Shaping a minibinder against a Pseudomonas DUF7716 protein

An isoleucine sits on a strand of our target, a greasy side chain in a stretch otherwise rich in aspartate and glutamate. The target is a DUF7716 domain-containing protein from Pseudomonas.

Here is its sequence, which may be one domain of the protein: MHYQQHLAFGDLIERLRQQEKTLQFCVYGAPQDTPLTLQTPCVIEAFSQITDDDEEIYPPYVIQNGLEFWFSDELLEDVVMSALHHKPTVSNTELLAAIEYYAERDCFMSFD

And here is our starting minibinder, 77 residues long: QRPPLPAETRKKIEVAAAKMRQLDDAGDDDGIEAYLDSIARKDPELFDLLYERYEQTPPTARKRKFLRILEKVKARQ

Structure prediction before any mutation:
């Protein structure tokens, strides 16, 4: 993976399953009113810089392309690895649901 | 299980986590502690959410460091 790479969200999830992380990144995407799907395009880019006044300065590529922040790499890795630990057969659709659950609640979804 | 958090609250968590990572990348552990002390005084709900975040996952070295600092700040409250 590299900065400014565009890929389908399902392809990102698959790379995370395989632990293909070589850099620290955030996931960005175009503003949308519909739920994310495995086919939804996303963009890899660097973290924002946080000023002393807690203001965010996004990478120029994010601003230039009208993108918004969706997830940090750490959030995605934690959810994917936790889900795989509890349910090794977990599907990419289930992982997408687990990621959205965590992003909304800041706690893990159960895989009883 | 917790209900969905307000969007503003979710944003605060992500900004704080990003700031902590930025300070850690700079080697500024005293800065992380001072930042978390300020949050604990000004926004104790946010502090509790940050504590919970770093408590609930299998730790990395960074997450262990953050949790230790959070525990230190919590003990002073």
């Amino acid at each position: 993976m590299h900065y400014q790479q565009h890929l389908a969200f399902g392809d990102l999830i698959e790379r995370l399953r395989q632990q293909e992380k070589t850099l620290q990144f955030c996931v960005y995407g175009a503003p949308q009113d519909t739920p994310l799907t495995l086919q939804t395009p996303c963009v890899i880019e660097a973290f924002s810089q946080i000023t002393d006044d807690d203001e965010e300065i996004y990478p120029p590529y994010v601003i230039q392309n009208g993108l918004e922040f969706w997830f940090s790499d750490e959030l995605l890795e934690d959810v994917v690895m936790s889900a795989l630990h509890h349910k090794p057969t977990v599907s990419n659709t289930e992982l997408l649901a687990a990621i959205e659950y965590y992003a909304e609640r800041d706690c893990f979804m159960s895989f009883d | 299980q917790r209900p969905p958090l307000p969007a503003e609250t979710r944003k605060k968590i992500e900004v704080a986590a990003a700031k902590m990572r930025q300070l850690d990348d700079a080697g500024d552990d005293d800065g992380i502690e001072a930042y978390l002390d300020s949050i604990a005084r000004k926004d104790p709900e946010l502090f509790d959410l940050l504590y919970e975040r770093y408590e609930q996952t299998p730790p990395t070295a960074r997450k262990r460091k953050f949790l230790r600092i959070l525990e230190k700040v919590k003990a002073r409250q």

Every structure and every effect on binding here is a computed best guess, with nothing measured. In the starting complex, the binder's first helix lies across that isoleucine, I50, its N-terminal loop runs along target R105, and its third and fourth helices reach target D106 and D78. We compare each candidate with the best design so far, which I call the reference.

We begin with E14S+R53L. Binder E14, in the first helix, rests on target F69, close to the like charge of target D106, while R53, in the third helix, forms a salt bridge with that aspartate. Against the target, the pair makes for a far worse predicted binder. No reliable pose emerges, so we have no new contacts to inspect. Losing the salt bridge may matter, but either substitution could be responsible.

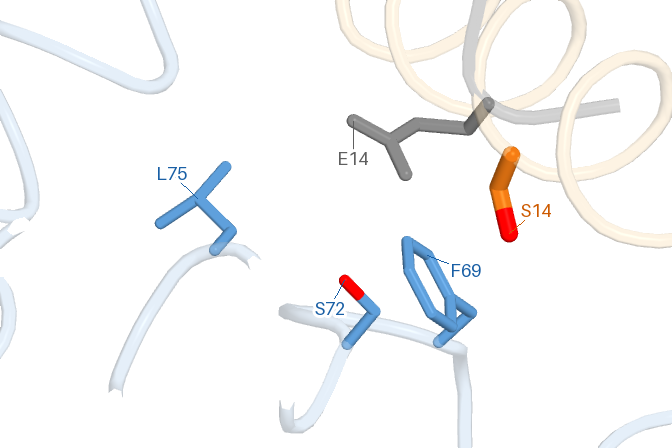
E14S is shown with the old side chain in gray, the new one in orange, and target F69, S72 and L75 in blue. The close-ups each come from a single predicted structure, whose polar contacts are dashed; some don't hold up in repeat predictions, and the text doesn't count them.

Next comes P4A, in the binder's N-terminal loop, where the proline leans on target R105. Scoring it suggests essentially unchanged binding. The alanine only grazes target E104 and R105, so the proline's packing probably contributes little. We keep the reference.

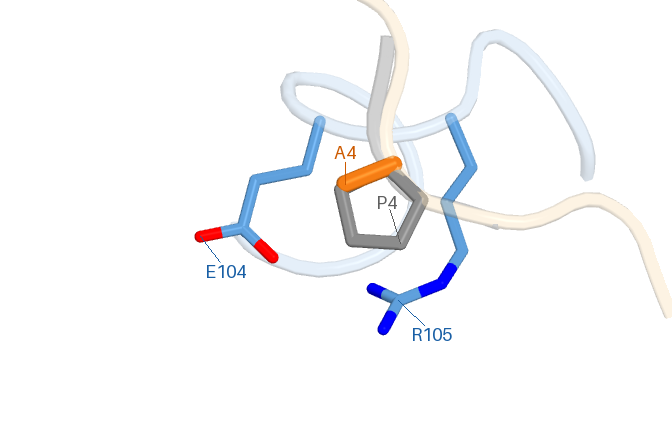
P4A is shown beside target E104 and R105.

Now take R2F+K19Q. Binder R2 lies against target R105 and shares backbone hydrogen bonds with it. K19, in the first helix, touches target I50, hydrogen-bonds to the backbone of I50 and T51, and pairs with D52. After these substitutions, the binder is predicted to hold on far more loosely than the reference. F2 settles on target C107, and Q19 finds no lasting partner. Two polar anchors disappear together, and we cannot divide the blame.

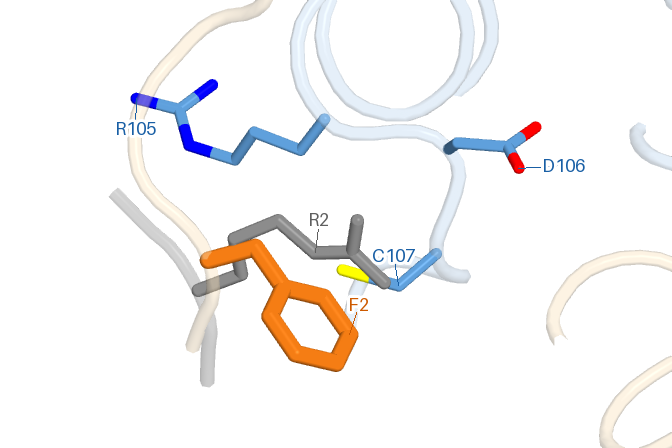
R2F is shown with target R105, D106 and C107.

In Q1I+P4Y, we replace a glutamine that hydrogen-bonds to target Y101, along with the proline on target R105. This makes for a worse binder in the prediction. I1 rests against target Y101 and Y4 against target E104, while binder I13 and R62 lose contacts. The missing hydrogen bond or the added bulk could be the cost.

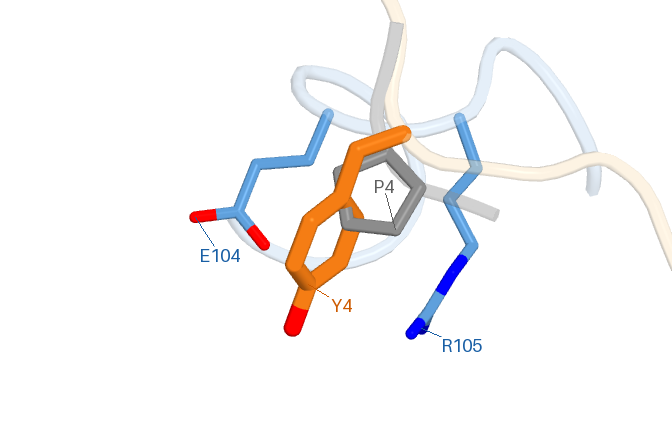
P4Y is shown next to target E104 and R105.

Consider Q22F+R62K. Binder Q22, in the first helix, touches target I50 and hydrogen-bonds to its backbone; R62, in the fourth, hydrogen-bonds to target Q24. Scoring suggests poorer binding. F22 merely brushes target F47, and K62 pairs with target E74. Binder K19 also gives up its bonds to target I50 and D52, turning to D54. Phenylalanine cannot replace the amide's hydrogen bond, which may unsettle this patch.

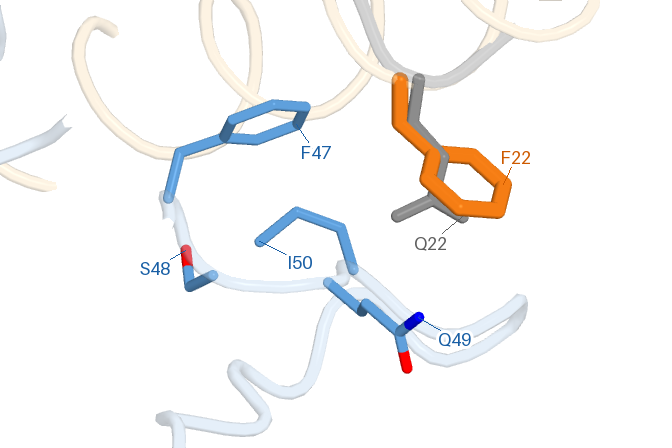
Q22F is shown with target F47, S48, Q49 and I50.

L5Y+Y54W changes a loop leucine that touches target R105 and bonds backbone to backbone with target E104, plus a third-helix tyrosine with no stable target contact. The modelled hold is far looser than the reference's. Y5 keeps the backbone bond and spreads over target E104, R105 and D106, and W54 skims target E74. Other contacts come and go, without clearly explaining so large a drop.

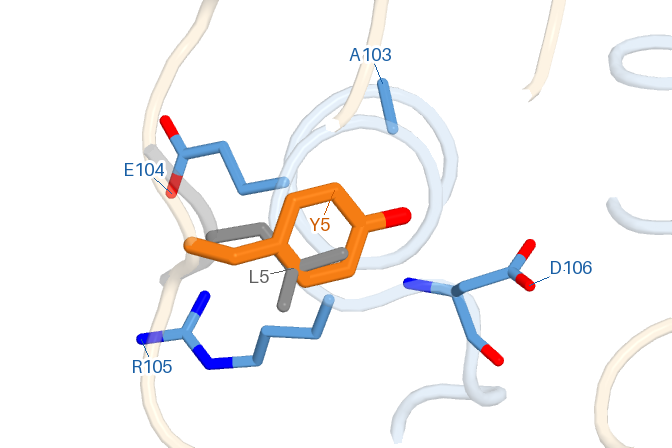
L5Y is shown against target A103, E104, R105 and D106.

Y35R takes us to the binder's second helix, where the tyrosine hardly reaches target D54. Against the target, it makes for a better predicted binder. The arginine forms a salt bridge with D54, while binder V15 and Q22 gain packing on target D54 and Q49, respectively. A long, positive side chain plausibly suits this acidic stretch. We carry Y35R forward in the new reference.

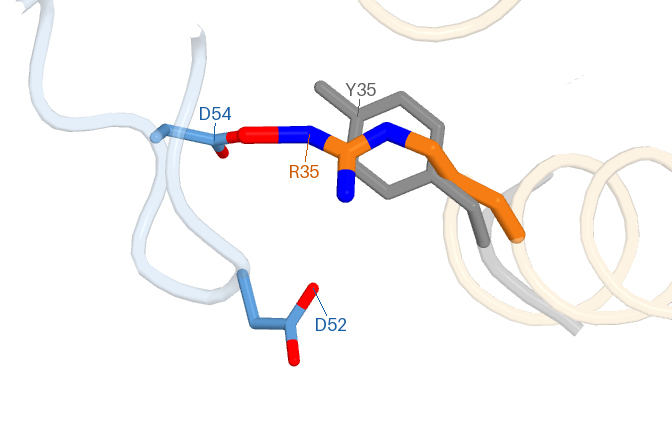
Y35R is shown with target D52 and D54.

On that background we try R2K+L49F. Binder R2 bonds to target R105 and touches both it and C107; L49, in the third helix, grazes target D106. Scoring suggests about the same binding, so the reference stands. K2 retains a hydrogen bond from its backbone to R105 and the C107 contact, and F49 remains marginal. Arginine itself seems dispensable at position 2.

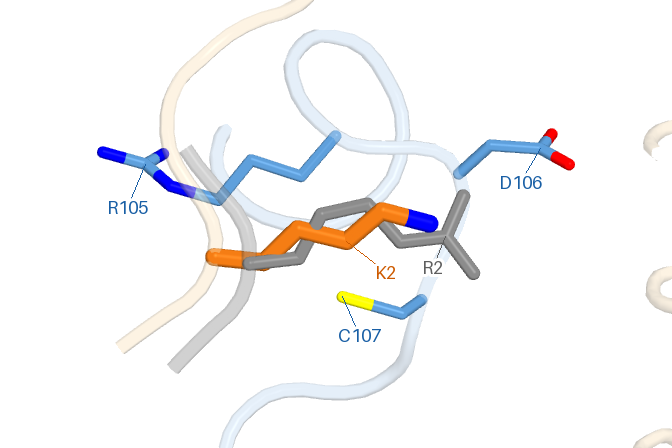
R2K is shown beside target R105, D106 and C107.

P58Q alters the loop after the binder's third helix, where the proline sits against target D78. The binder is expected to hold on about as tightly as the reference, which we retain. Q58 has no persistent contact, but binder Q56 gains a hydrogen bond to target Y102 and binder T57 meets target F108, perhaps compensating.

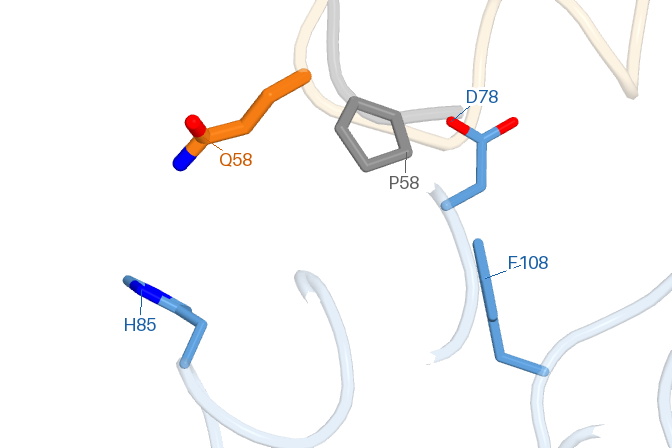
P58Q is shown with target D78, H85 and F108.

Now Q22Y+K63H. Binder Q22 touches target Q49 and I50 and bonds to the I50 backbone, while K63, in the fourth helix, forms a salt bridge with target D78. The pair makes for a far worse computed binder. Y22 has no steady partner, and H63 scarcely reaches D78. Histidine is shorter than lysine and mostly neutral, so the lost bridge may add to the lost hydrogen bond.

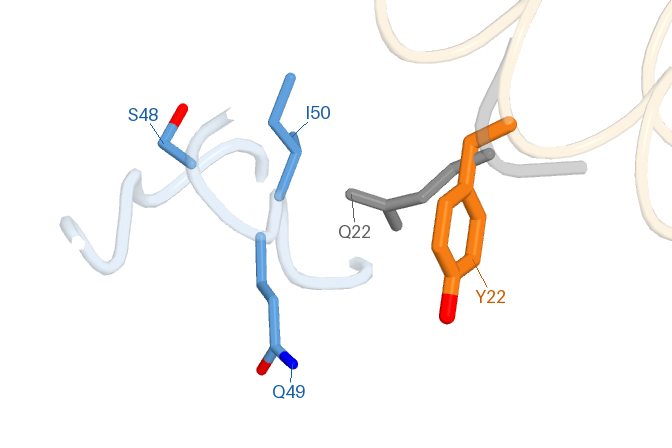
Q22Y is shown near target S48, Q49 and I50.

Q22D changes that same glutamine alone, with its packing and its bond to the target I50 backbone. Scoring suggests far poorer binding. D22 only brushes target Q24, and binder V15 loses touch with target D54 and E56. Here we can assign the effect to one substitution. Aspartate is shorter, cannot donate a hydrogen bond, and brings negative charge toward an acidic surface, all of which may contribute.

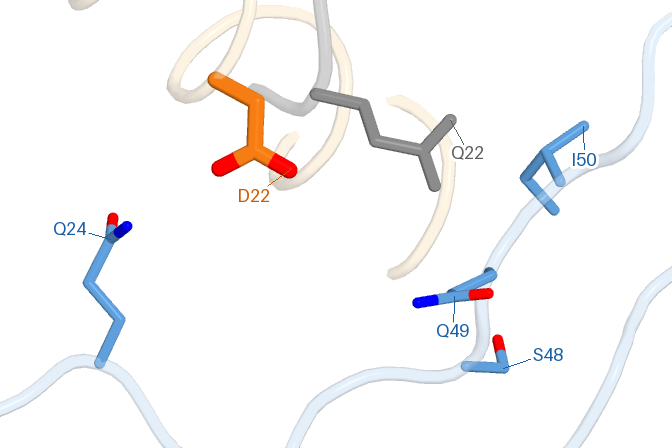
Q22D is shown with target Q24, S48, Q49 and I50.

P4K+K19T replaces the proline on target R105 and the lysine that engages target I50 and D52. Afterward, the predicted grip is far looser than the reference's. K4 bridges to target E104 but sits near the positive R105, and T19 hardly touches I50. I suspect threonine lacks the reach and charge needed here, although repulsion at position 4 could also count.

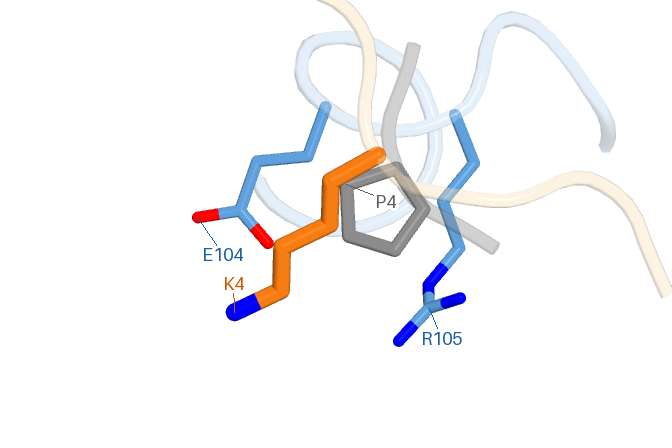
P4K is shown alongside target E104 and R105.

In A18F+R62G, the first-helix alanine rests on target I50, and the arginine hydrogen-bonds to target Q24. Together the substitutions make for an essentially unchanged binder in the model, and neither is kept. F18 spreads across target C26, F47, I50, F69 and S72, while binder G62 and R21 both lack the former bonds to Q24. New packing may be offsetting lost hydrogen bonds.

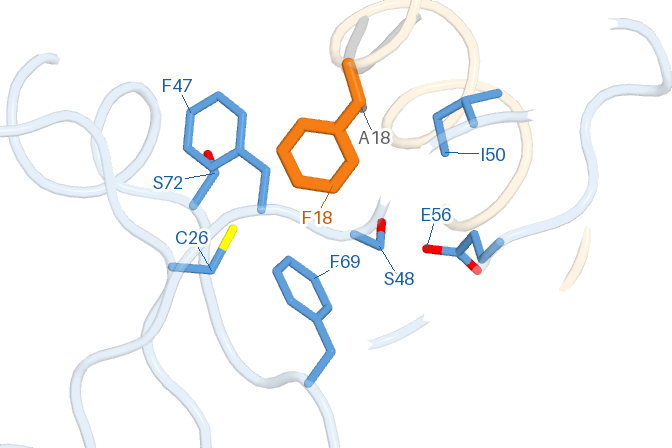
A18F is shown among target C26, F47, S48, I50, E56, F69 and S72.

Take V15I+T57S. Binder V15, in the first helix, lies against target I50, D54 and E56, and the binder's loop residue T57 against target D78. Scoring suggests better binding. I15 keeps the same partners with an extra carbon, and S57 hydrogen-bonds to D78. Binder R35 gains a bond to the target D52 backbone, and binder Q56 one to target Y102, though binder Q22 loses its packing. A snugger fit, the new bonds, or both could explain the gain. Both substitutions join Y35R in the reference.

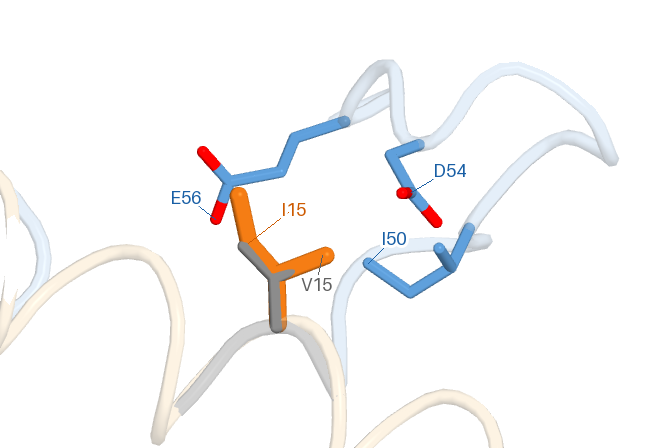
V15I is shown with target I50, D54 and E56.

L5K+K19I replaces the leucine running along target E104 and R105, and the lysine bonded to target I50 and D52. The binder is then predicted to hold on far more loosely than the reference. The pose shifts: K5 pairs with target E68, I19 just skims I50, and binder R2 leaves target R105. A hydrophobic side chain at position 19 apparently cannot stand in for lysine, though the change at position 5 may also drive the shift.

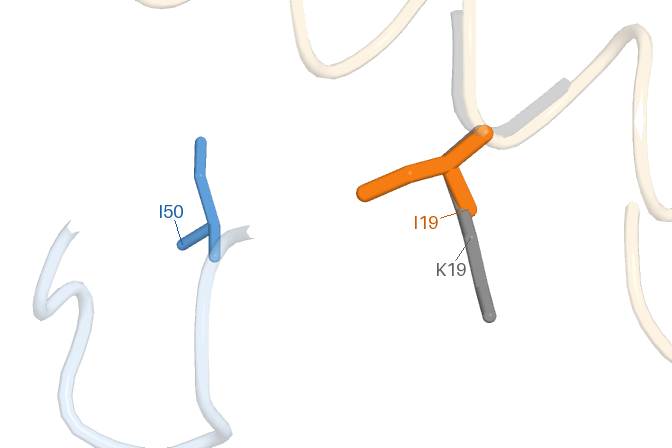
K19I is shown near target I50, with the old binder laid onto the new pose.

We return to P58Q, now in a reference whose proline touches target D78 and M81. It makes for about the same predicted binder, and the proline stays. Q58 keeps both contacts and adds a hydrogen bond from its backbone to D78. Glutamine thus seems tolerated in both backgrounds, without offering an advantage.

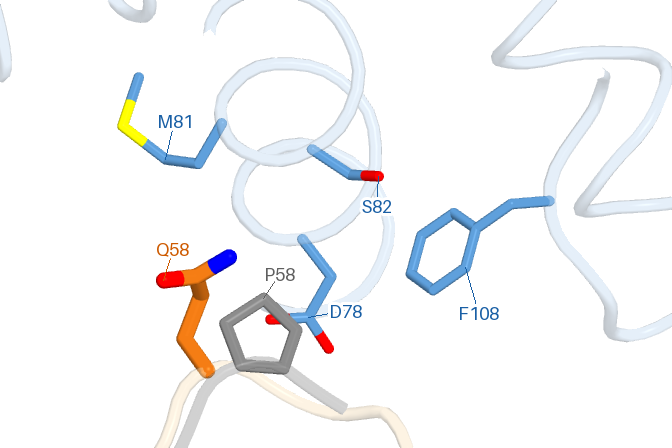
P58Q is shown with target D78, M81, S82 and F108.

Q56M+P58L changes that proline on target D78 and M81, together with a third-helix glutamine that touches target F108 and hydrogen-bonds to target Y102 and the D106 backbone. Scoring suggests far poorer binding. M56 rests on target C107, and L58 on target M81 and S82. Methionine cannot reproduce the amide's bonds, a likely cost, but we have not seen the leucine alone.

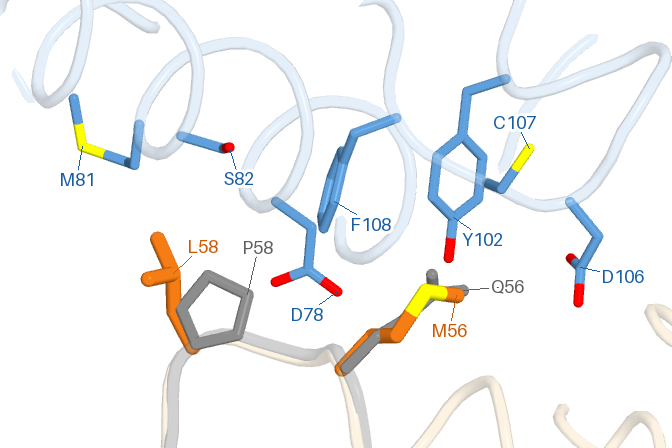
Q56M+P58L is shown with target D78, M81, S82, Y102, D106, C107 and F108.

The best design overall carries V15I+Y35R+T57S, and it is predicted to bind far better than the start, with a confidently modelled interface.

Here is its sequence: QRPPLPAETRKKIEIAAAKMRQLDDAGDDDGIEARLDSIARKDPELFDLLYERYEQSPPTARKRKFLRILEKVKARQ

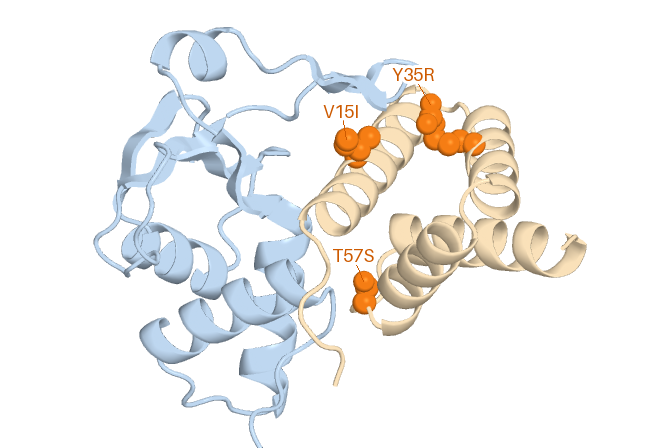
The final complex is shown with the target in pale blue, the binder in pale orange, and side chains that differ from the start as orange spheres.

So what does this target want? Around target I50, the predictions favor close packing surrounded by polar bonds. On the binder, that means isoleucine at 15, a glutamine at 22 to reach the I50 backbone, and long positive side chains at 19 and 35 for target D52 and D54. The evidence is cleanest for positions 22 and 35, which were changed alone. Every candidate lacking K19 fares far worse, but each carries a second substitution.

Across the rest of the site, the favored design keeps binder R53 and K63 paired with target D106 and D78, binder Q56 bonded to target Y102 and D106, and a small hydroxyl at 57 for target D78. Its N-terminal loop keeps backbone bonds to target E104 and R105. These preferences, like isoleucine at 15, rest on paired substitutions. Binder positions 2, 4, 18, 58 and 62 each tolerate at least one alternative. The predictions argue against an acid at 22, and against trading the polar anchors at 19, 22, 53 and 56 for greasy or shorter side chains, even when new contacts appear elsewhere.